Researcher: The target is the bacterial nucleoid-associated protein AUJ55_10525.

Target sequence: MQKKMTDLQDELGQREVEGQAGGGQVSVRINGKREVLKVSIDPALVQDGDVAFLEDMVAAALNDGLTKVDEINKEAMSGLAGGLNIPGMNMPGFPF

Starting binder: PSDEDLSAEDRLRLALESGDPDLVGAAAIYYVAERRGMGEEVRLKPAAFVPYSELRAAIERARQ

The two are predicted to dock like this:
Amino acid sequence: MQKKMTDLQDELGQREVEGQAGGGQVSVRINGKREVLKVSIDPALVQDGDVAFLEDMVAAALNDGLTKVDEINKEAMSGLAGGLNIPGMNMPGFPF
Amino acid sequence: PSDEDLSAEDRLRLALESGDPDLVGAAAIYYVAERRGMGEEVRLKPAAFVPYSELRAAIERARQ
């Protein structure tokens, strides 16, 4: 169990999601450990220089990304609870 | 002249002056985390912090 939790945390750090806002004008890459890896801003928004709009867009993209992180954390915990040594490994059903 | 004298908003506005979208993105996430109280929900690595010297250099590059 302890080794599996360590492997799970390492896997979470390797999984990345991308939160987006404004149809992709702002995106935030976050890994499963909730580390922000990169924030990408459309150059047109940089030229506009509208701090209030950027704040709203970055916050929206961040929240979108955090929702996706919650989903991958759920999947990882579900896999742990599903008994990681499942007999008949190539079986068709999702164990949860 | 130190980074401790600049607010997150100051850094974002300097990044915007530089015109560099990568610097704007890096500064903006710190700004948002501070303004929205999201520092507990995400991890912002110290290496992603944009120091004043980098902002100044980028502004000077843009003026050329």
């Amino acid at each position: 169990m302890q080794k599996k939790m360590t492997d799970l945390q390492d896997e979470l750090g390797q999984r990345e999601v991308e939160g987006q806002a404004g149809g992709g004008q702002v995106s935030v890459r976050i890994n499963g450990k909730r580390e922000v890896l990169k924030v990408s801003i459309d150059p047109a928004l940089v030229q506009d220089g509208d701090v209030a709009f950027l704040e709203d867009m970055v916050a929206a993209a961040l929240n979108d990304g955090l929702t996706k992180v919650d989903e991958i954390n759920k999947e990882a915990m579900s896999g742990l609870a599903g008994g990681l040594n499942i007999p008949g490994m190539n079986m068709p059903g999702f164990p949860f | 002249p130190s980074d401790e004298d600049l607010s997150a908003e100051d850094r974002l506005r300097l990044a915007l002056e530089s015109g560099d979208p990568d610097l704007v993105g890096a500064a903006a996430i710190y700004y948002v985390a501070e303004r929205r109280g999201m520092g507990e929900e995400v991890r912002l690595k110290p290496a992603a912090f944009v120091p004043y010297s980098e902002l100044r250099a980028a502004i000077e590059r843009a003026r050329q």

Modeller: All structures and outcomes here come from computation, not experiment.

Researcher: Following P21V and I29R, how does the binder compare with the starting design, our reference?

Modeller: It is predicted to bind far worse. In the reference, binder Pro21 rests on target Pro43 and Val46, and binder Ile29 on target Val36, Val39 and Leu62. The mutant cannot be placed reliably. A charge in that second hydrophobic patch is a plausible cause, though neither mutation is tested alone.

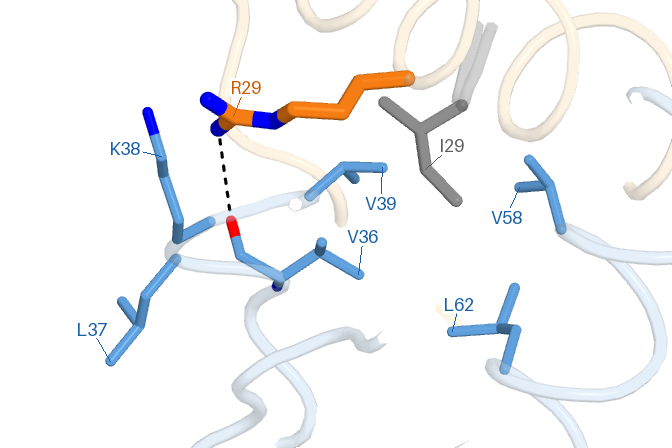
I29R near target Val36, Val39 and Leu62, with the old side chain gray, the new one orange and target residues blue. Dashes in these pictures mark polar contacts in a single prediction; the text counts only contacts that most of the models share.

Researcher: What happens to binding if we go with E41F?

Modeller: It's roughly unchanged in the prediction. Glutamate and phenylalanine at this loop position both only graze target Arg34 and Leu66, so the ring finds little to lie against.

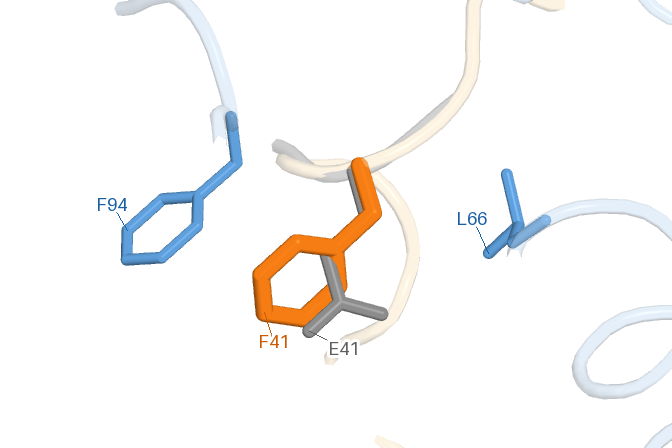
E41F with target Leu66 and Phe94.

Researcher: Does binding get worse or better with V32I?

Modeller: Worse, the prediction suggests. Both side chains sit in the binder's second helix against target Glu55, Val58 and Ala59, and binder Tyr31 even gains a hydrogen bond to that glutamate. The contacts don't explain the loss, though the extra carbon may crowd a snug site.

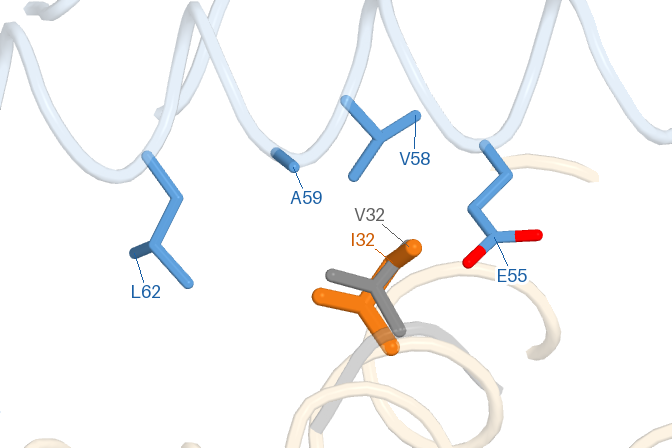
V32I with target Glu55, Val58 and Ala59.

Researcher: How does R43K compare with the reference?

Modeller: It is expected to bind comparably. Either loop residue leans on target Glu35 and forms backbone hydrogen bonds with target Arg34 and Val36. That pairing uses main-chain atoms, which lysine supplies equally well.

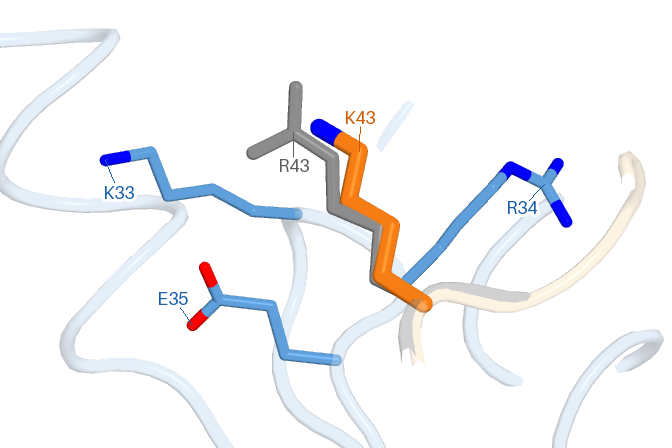
R43K with target Lys33, Arg34 and Glu35.

Researcher: What happens with A48L?

Modeller: Predicted binding improves, and this design becomes the reference. Alanine in this binder loop makes no lasting contact, whereas leucine reaches Val36 on a target strand. The longer side chain probably helps by burying more hydrophobic surface.

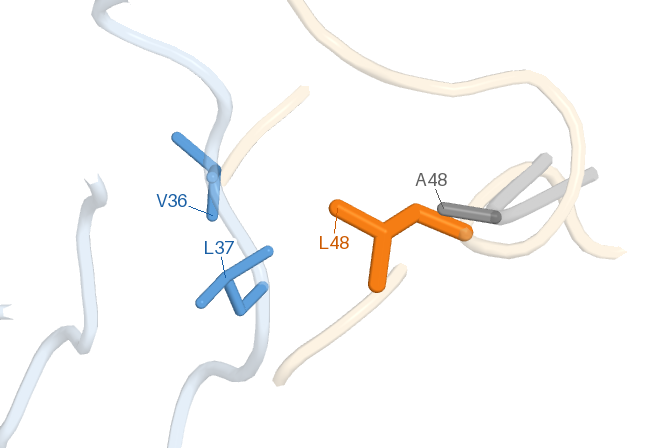
A48L with target Val36 and Leu37.

Researcher: Is binding worse or better with L16Q?

Modeller: Worse, as modelled. Leu16, in the binder's first helix, lies against target Val46 and Gly49. Glutamine only brushes these and their neighbours, and its polar amide probably suits this largely nonpolar patch poorly. A new contact between binder Lys45 and target Leu37 doesn't compensate.

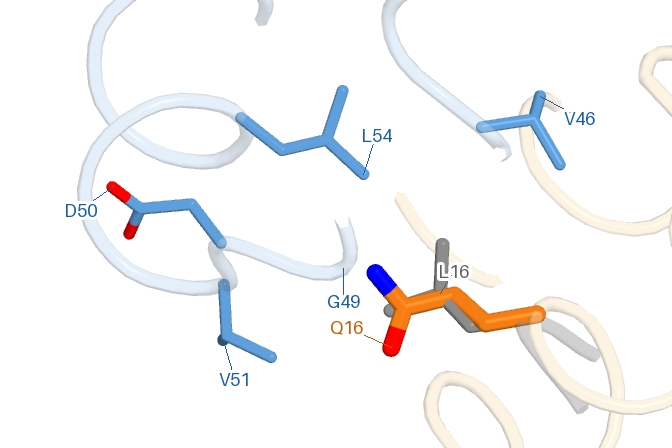
L16Q with target Val46, Gly49, Val51 and Leu54.

Researcher: Following A8P, how does the binder compare?

Modeller: Its computed binding is comparable. Neither residue at this first-helix position holds a contact with the target. Binder Val42 picks up target Leu66, without evident benefit.

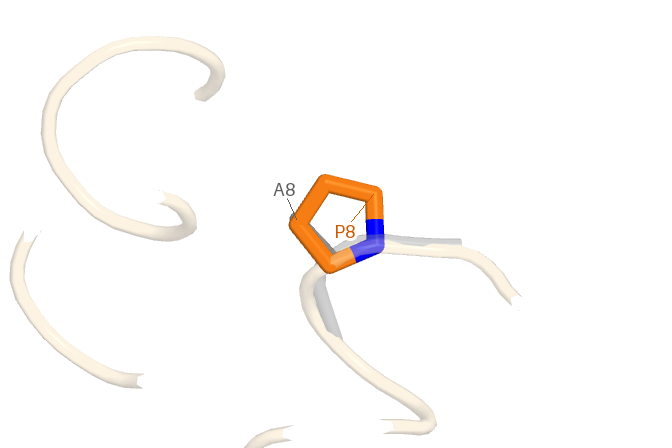
A8P, with no target residue near enough to draw.

Researcher: What if we go with L44I and L48R?

Modeller: Predicted binding gets weaker. Both binder loop leucines cover target Val36 in the reference. Ile44 loses steady contact, while Arg48 shifts to target Leu37, touching it and hydrogen-bonding to its backbone. Uncovering the valine probably costs more than that bond repays, but the two mutations' effects can't be separated.

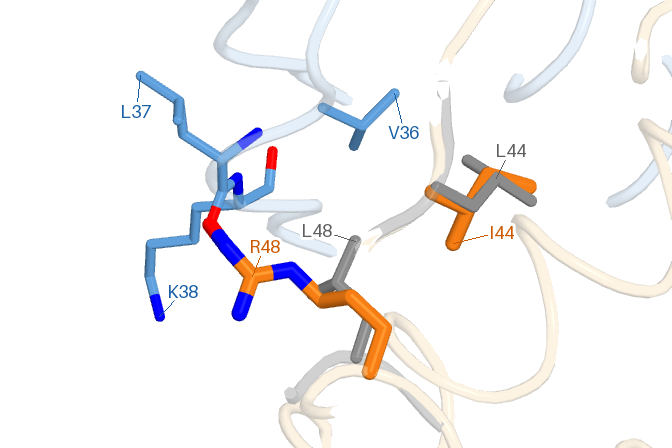
L44I and L48R with target Val36, Leu37 and Lys38.

Researcher: Does binding get worse or better with A33V and A47S?

Modeller: Better, by prediction, so both join A48L in the reference. Neither alanine has a steady target contact. Val33, in the binder's second helix, just reaches target Leu62, while loop residue Ser47 still has no partner.

Elsewhere, binder Lys45 gains a backbone hydrogen bond with target Val36, and binder Lys45 and Leu48 settle against target Leu37. The lysine loses its salt bridge to target Glu35, and binder Val42 leaves target Val36. The loop may fit better along the strand, though neither mutation can take the credit alone.

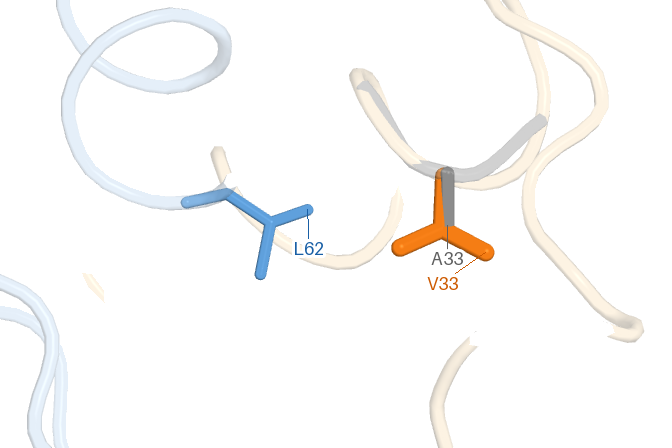
A33V with target Leu62.

Researcher: How does a design with L12E and E41D compare with the reference?

Modeller: It is predicted to bind far worse. Leu12, in the binder's first helix, skims target Val51, whereas Glu12 presses against the like-charged target Glu55. In the binder loop, Asp41 loses the backbone hydrogen bond that Glu41 now makes with target Arg34. Binder Arg13, Leu16 and Ile29 also lose contacts, although Ile29 gains target Val58. Charge repulsion is a likely contributor, but it isn't isolated.

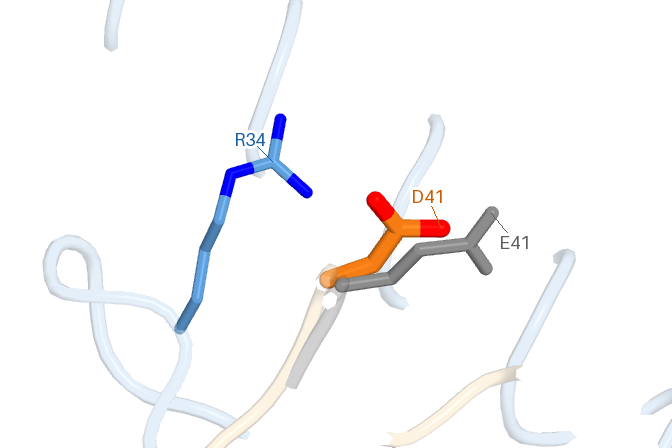
E41D with target Arg34.

Researcher: What happens to binding with K45R?

Modeller: Nothing much, as modelled. Arginine keeps this loop position's backbone bond to target Val36 and its contacts with target Glu35 and Leu37. It adds a salt bridge to the glutamate, perhaps offset by the cost of taking both charges away from water.

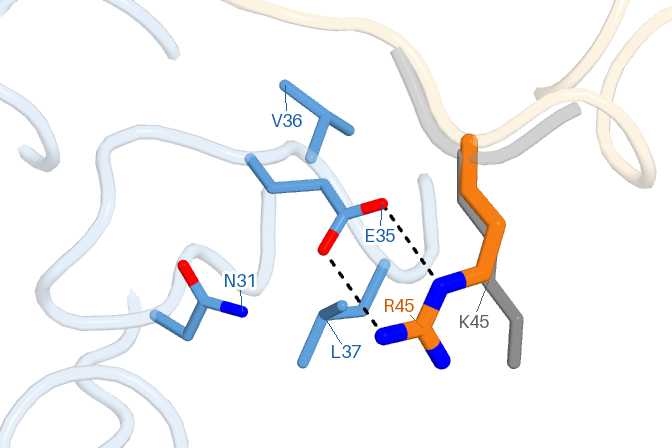
K45R with target Glu35, Val36 and Leu37.

Researcher: Is E41Q worse or better?

Modeller: Neither, the prediction suggests. Glutamine gives up the backbone hydrogen bond to target Arg34 and only lightly touches that residue and target Leu66, which binder Val42 now contacts. The bond seems dispensable or compensated.

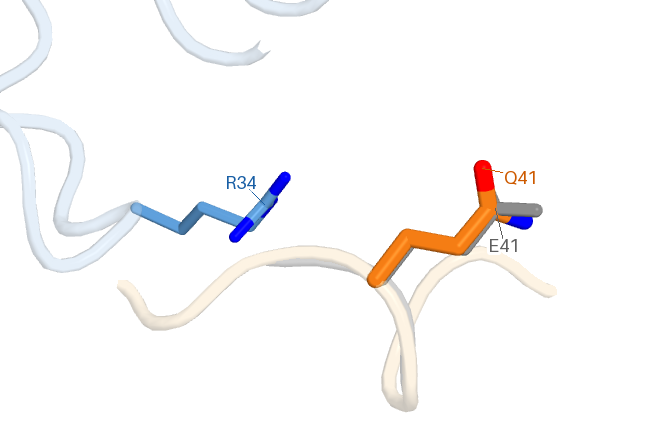
E41Q with target Arg34.

Researcher: Following Y31F, how does the binder compare?

Modeller: It is expected to bind comparably. Either ring reaches from the second helix to target Val51 and Glu55, so the hydroxyl appears unnecessary. Binder Ile29 slips off target Val36 at no apparent cost.

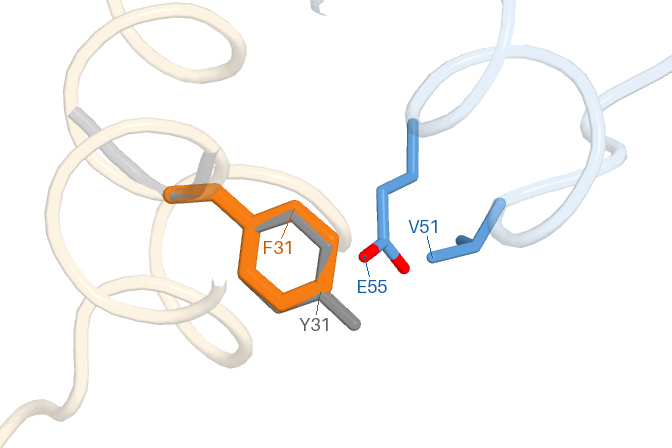
Y31F with target Val51 and Glu55.

Researcher: What if we go with K45A?

Modeller: Computed binding is roughly unchanged, though binder Ile29 again leaves target Val36. Even alanine keeps the backbone bond to that valine and the contacts with target Glu35 and Leu37. With lysine, arginine and alanine faring alike, the main chain seems to matter more here than charge.

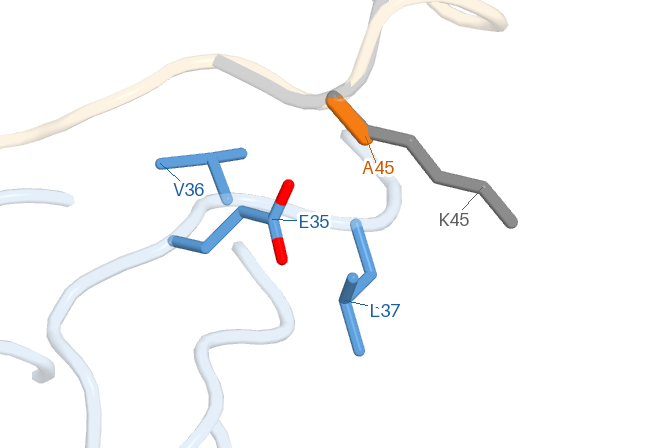
K45A with target Glu35, Val36 and Leu37.

Researcher: Does binding get worse or better with Y31R?

Modeller: Far worse, by prediction. Arginine forms a salt bridge with target Glu55 but abandons the ring's contact with target Val51. Binder Arg35 and Arg36 no longer nestle against that glutamate, and binder Leu16 loses target Gly49, while binder Ile29 gains target Val58. Another positive charge probably crowds an acid that already has partners, and sacrifices hydrophobic cover too.

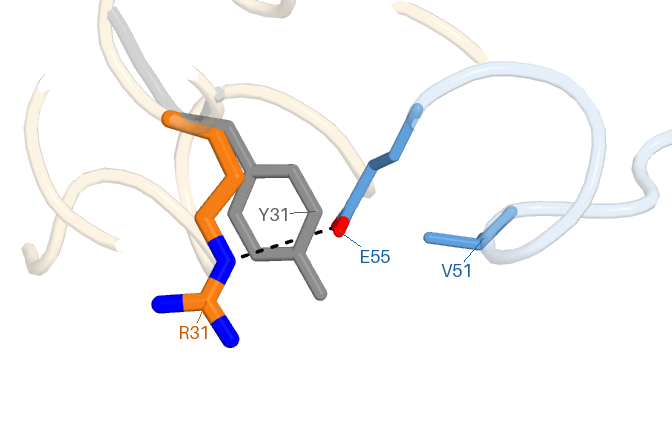
Y31R with target Val51 and Glu55.

Researcher: How does G25A compare with the reference?

Modeller: Its modelled binding is comparable. Glycine in the second helix scarcely meets target Val39 and Ile41, while alanine's methyl fits against both and Ser40 between them. Binder Ile29 loses target Val36, which may cancel any gain.

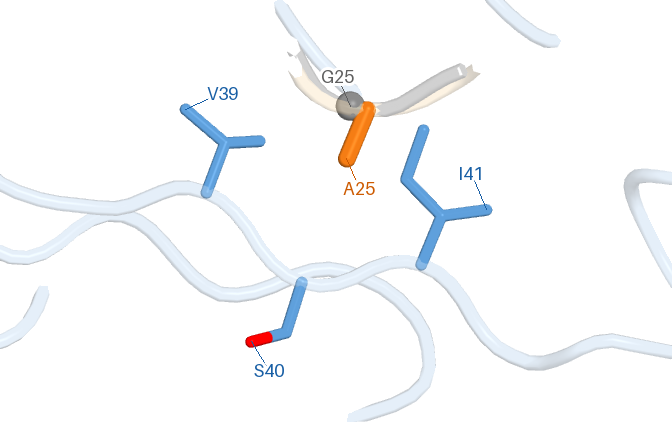
G25A with target Val39, Ser40 and Ile41.

Researcher: What happens with L16I and V32T?

Modeller: Predicted binding stays about the same. Binder Ile16 keeps target Gly49 and Leu54 but loses Val46. Binder Thr32, close to valine in shape, keeps target Glu55, Val58 and Ala59. Binder Val42 gains target Leu62 and Leu66, while binder Ile29 loses target Val36 and binder Glu41 its backbone bond. Given V32I, size may matter more than polarity at position 32, although paired mutations can mask each other.

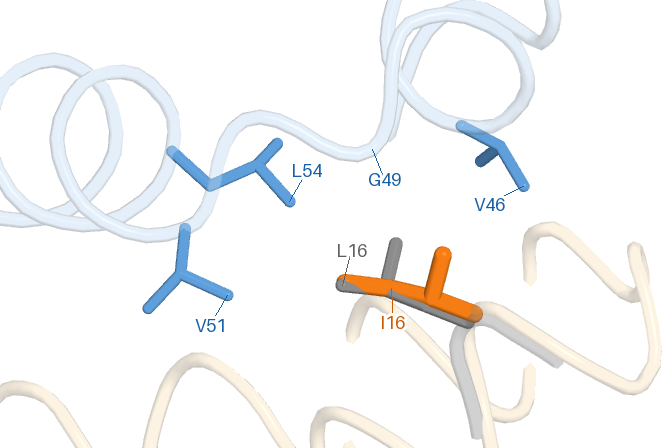
L16I with target Val46, Gly49 and Leu54.

Researcher: Which design is best overall?

Modeller: The one carrying A33V, A47S and A48L. It is predicted to bind far better than the start, with a confidently modelled interface.

Final binder: PSDEDLSAEDRLRLALESGDPDLVGAAAIYYVVERRGMGEEVRLKPSLFVPYSELRAAIERARQ

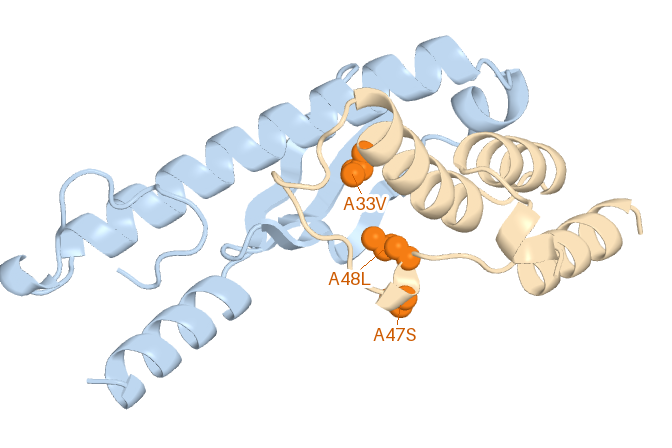
The final complex, with the target pale blue, the binder pale orange and the side chains changed by A33V, A47S and A48L as orange spheres.

Researcher: What does this target want from a binder?

Modeller: The predictions favor hydrophobic cover from the binder's helices: an aliphatic residue at 16 near target Val46 and Leu54, isoleucine at 29 against target Val39 and Leu62, an aromatic ring at 31 over target Val51, and a valine-sized residue at 32. Binder Pro21 covers target Pro43 and Val46, and binder Arg35 and Arg36 pair with the target's acidic Glu55 and Asp56 patch, though these are not tested individually.

In the binder's loop, they favor backbone pairing with the target strand through positions 43 and 45, where the side chain has some freedom, and leucines at 44 and 48 over target Val36. Binder Val33 and Ser47 are favored as a pair.

They disfavor charges or amides on the hydrophobic patches, extra bulk at binder position 32, and probably an acid beside target Glu55. An added salt bridge or hydrogen bond brings no reliable predicted gain, especially when it replaces hydrophobic contact.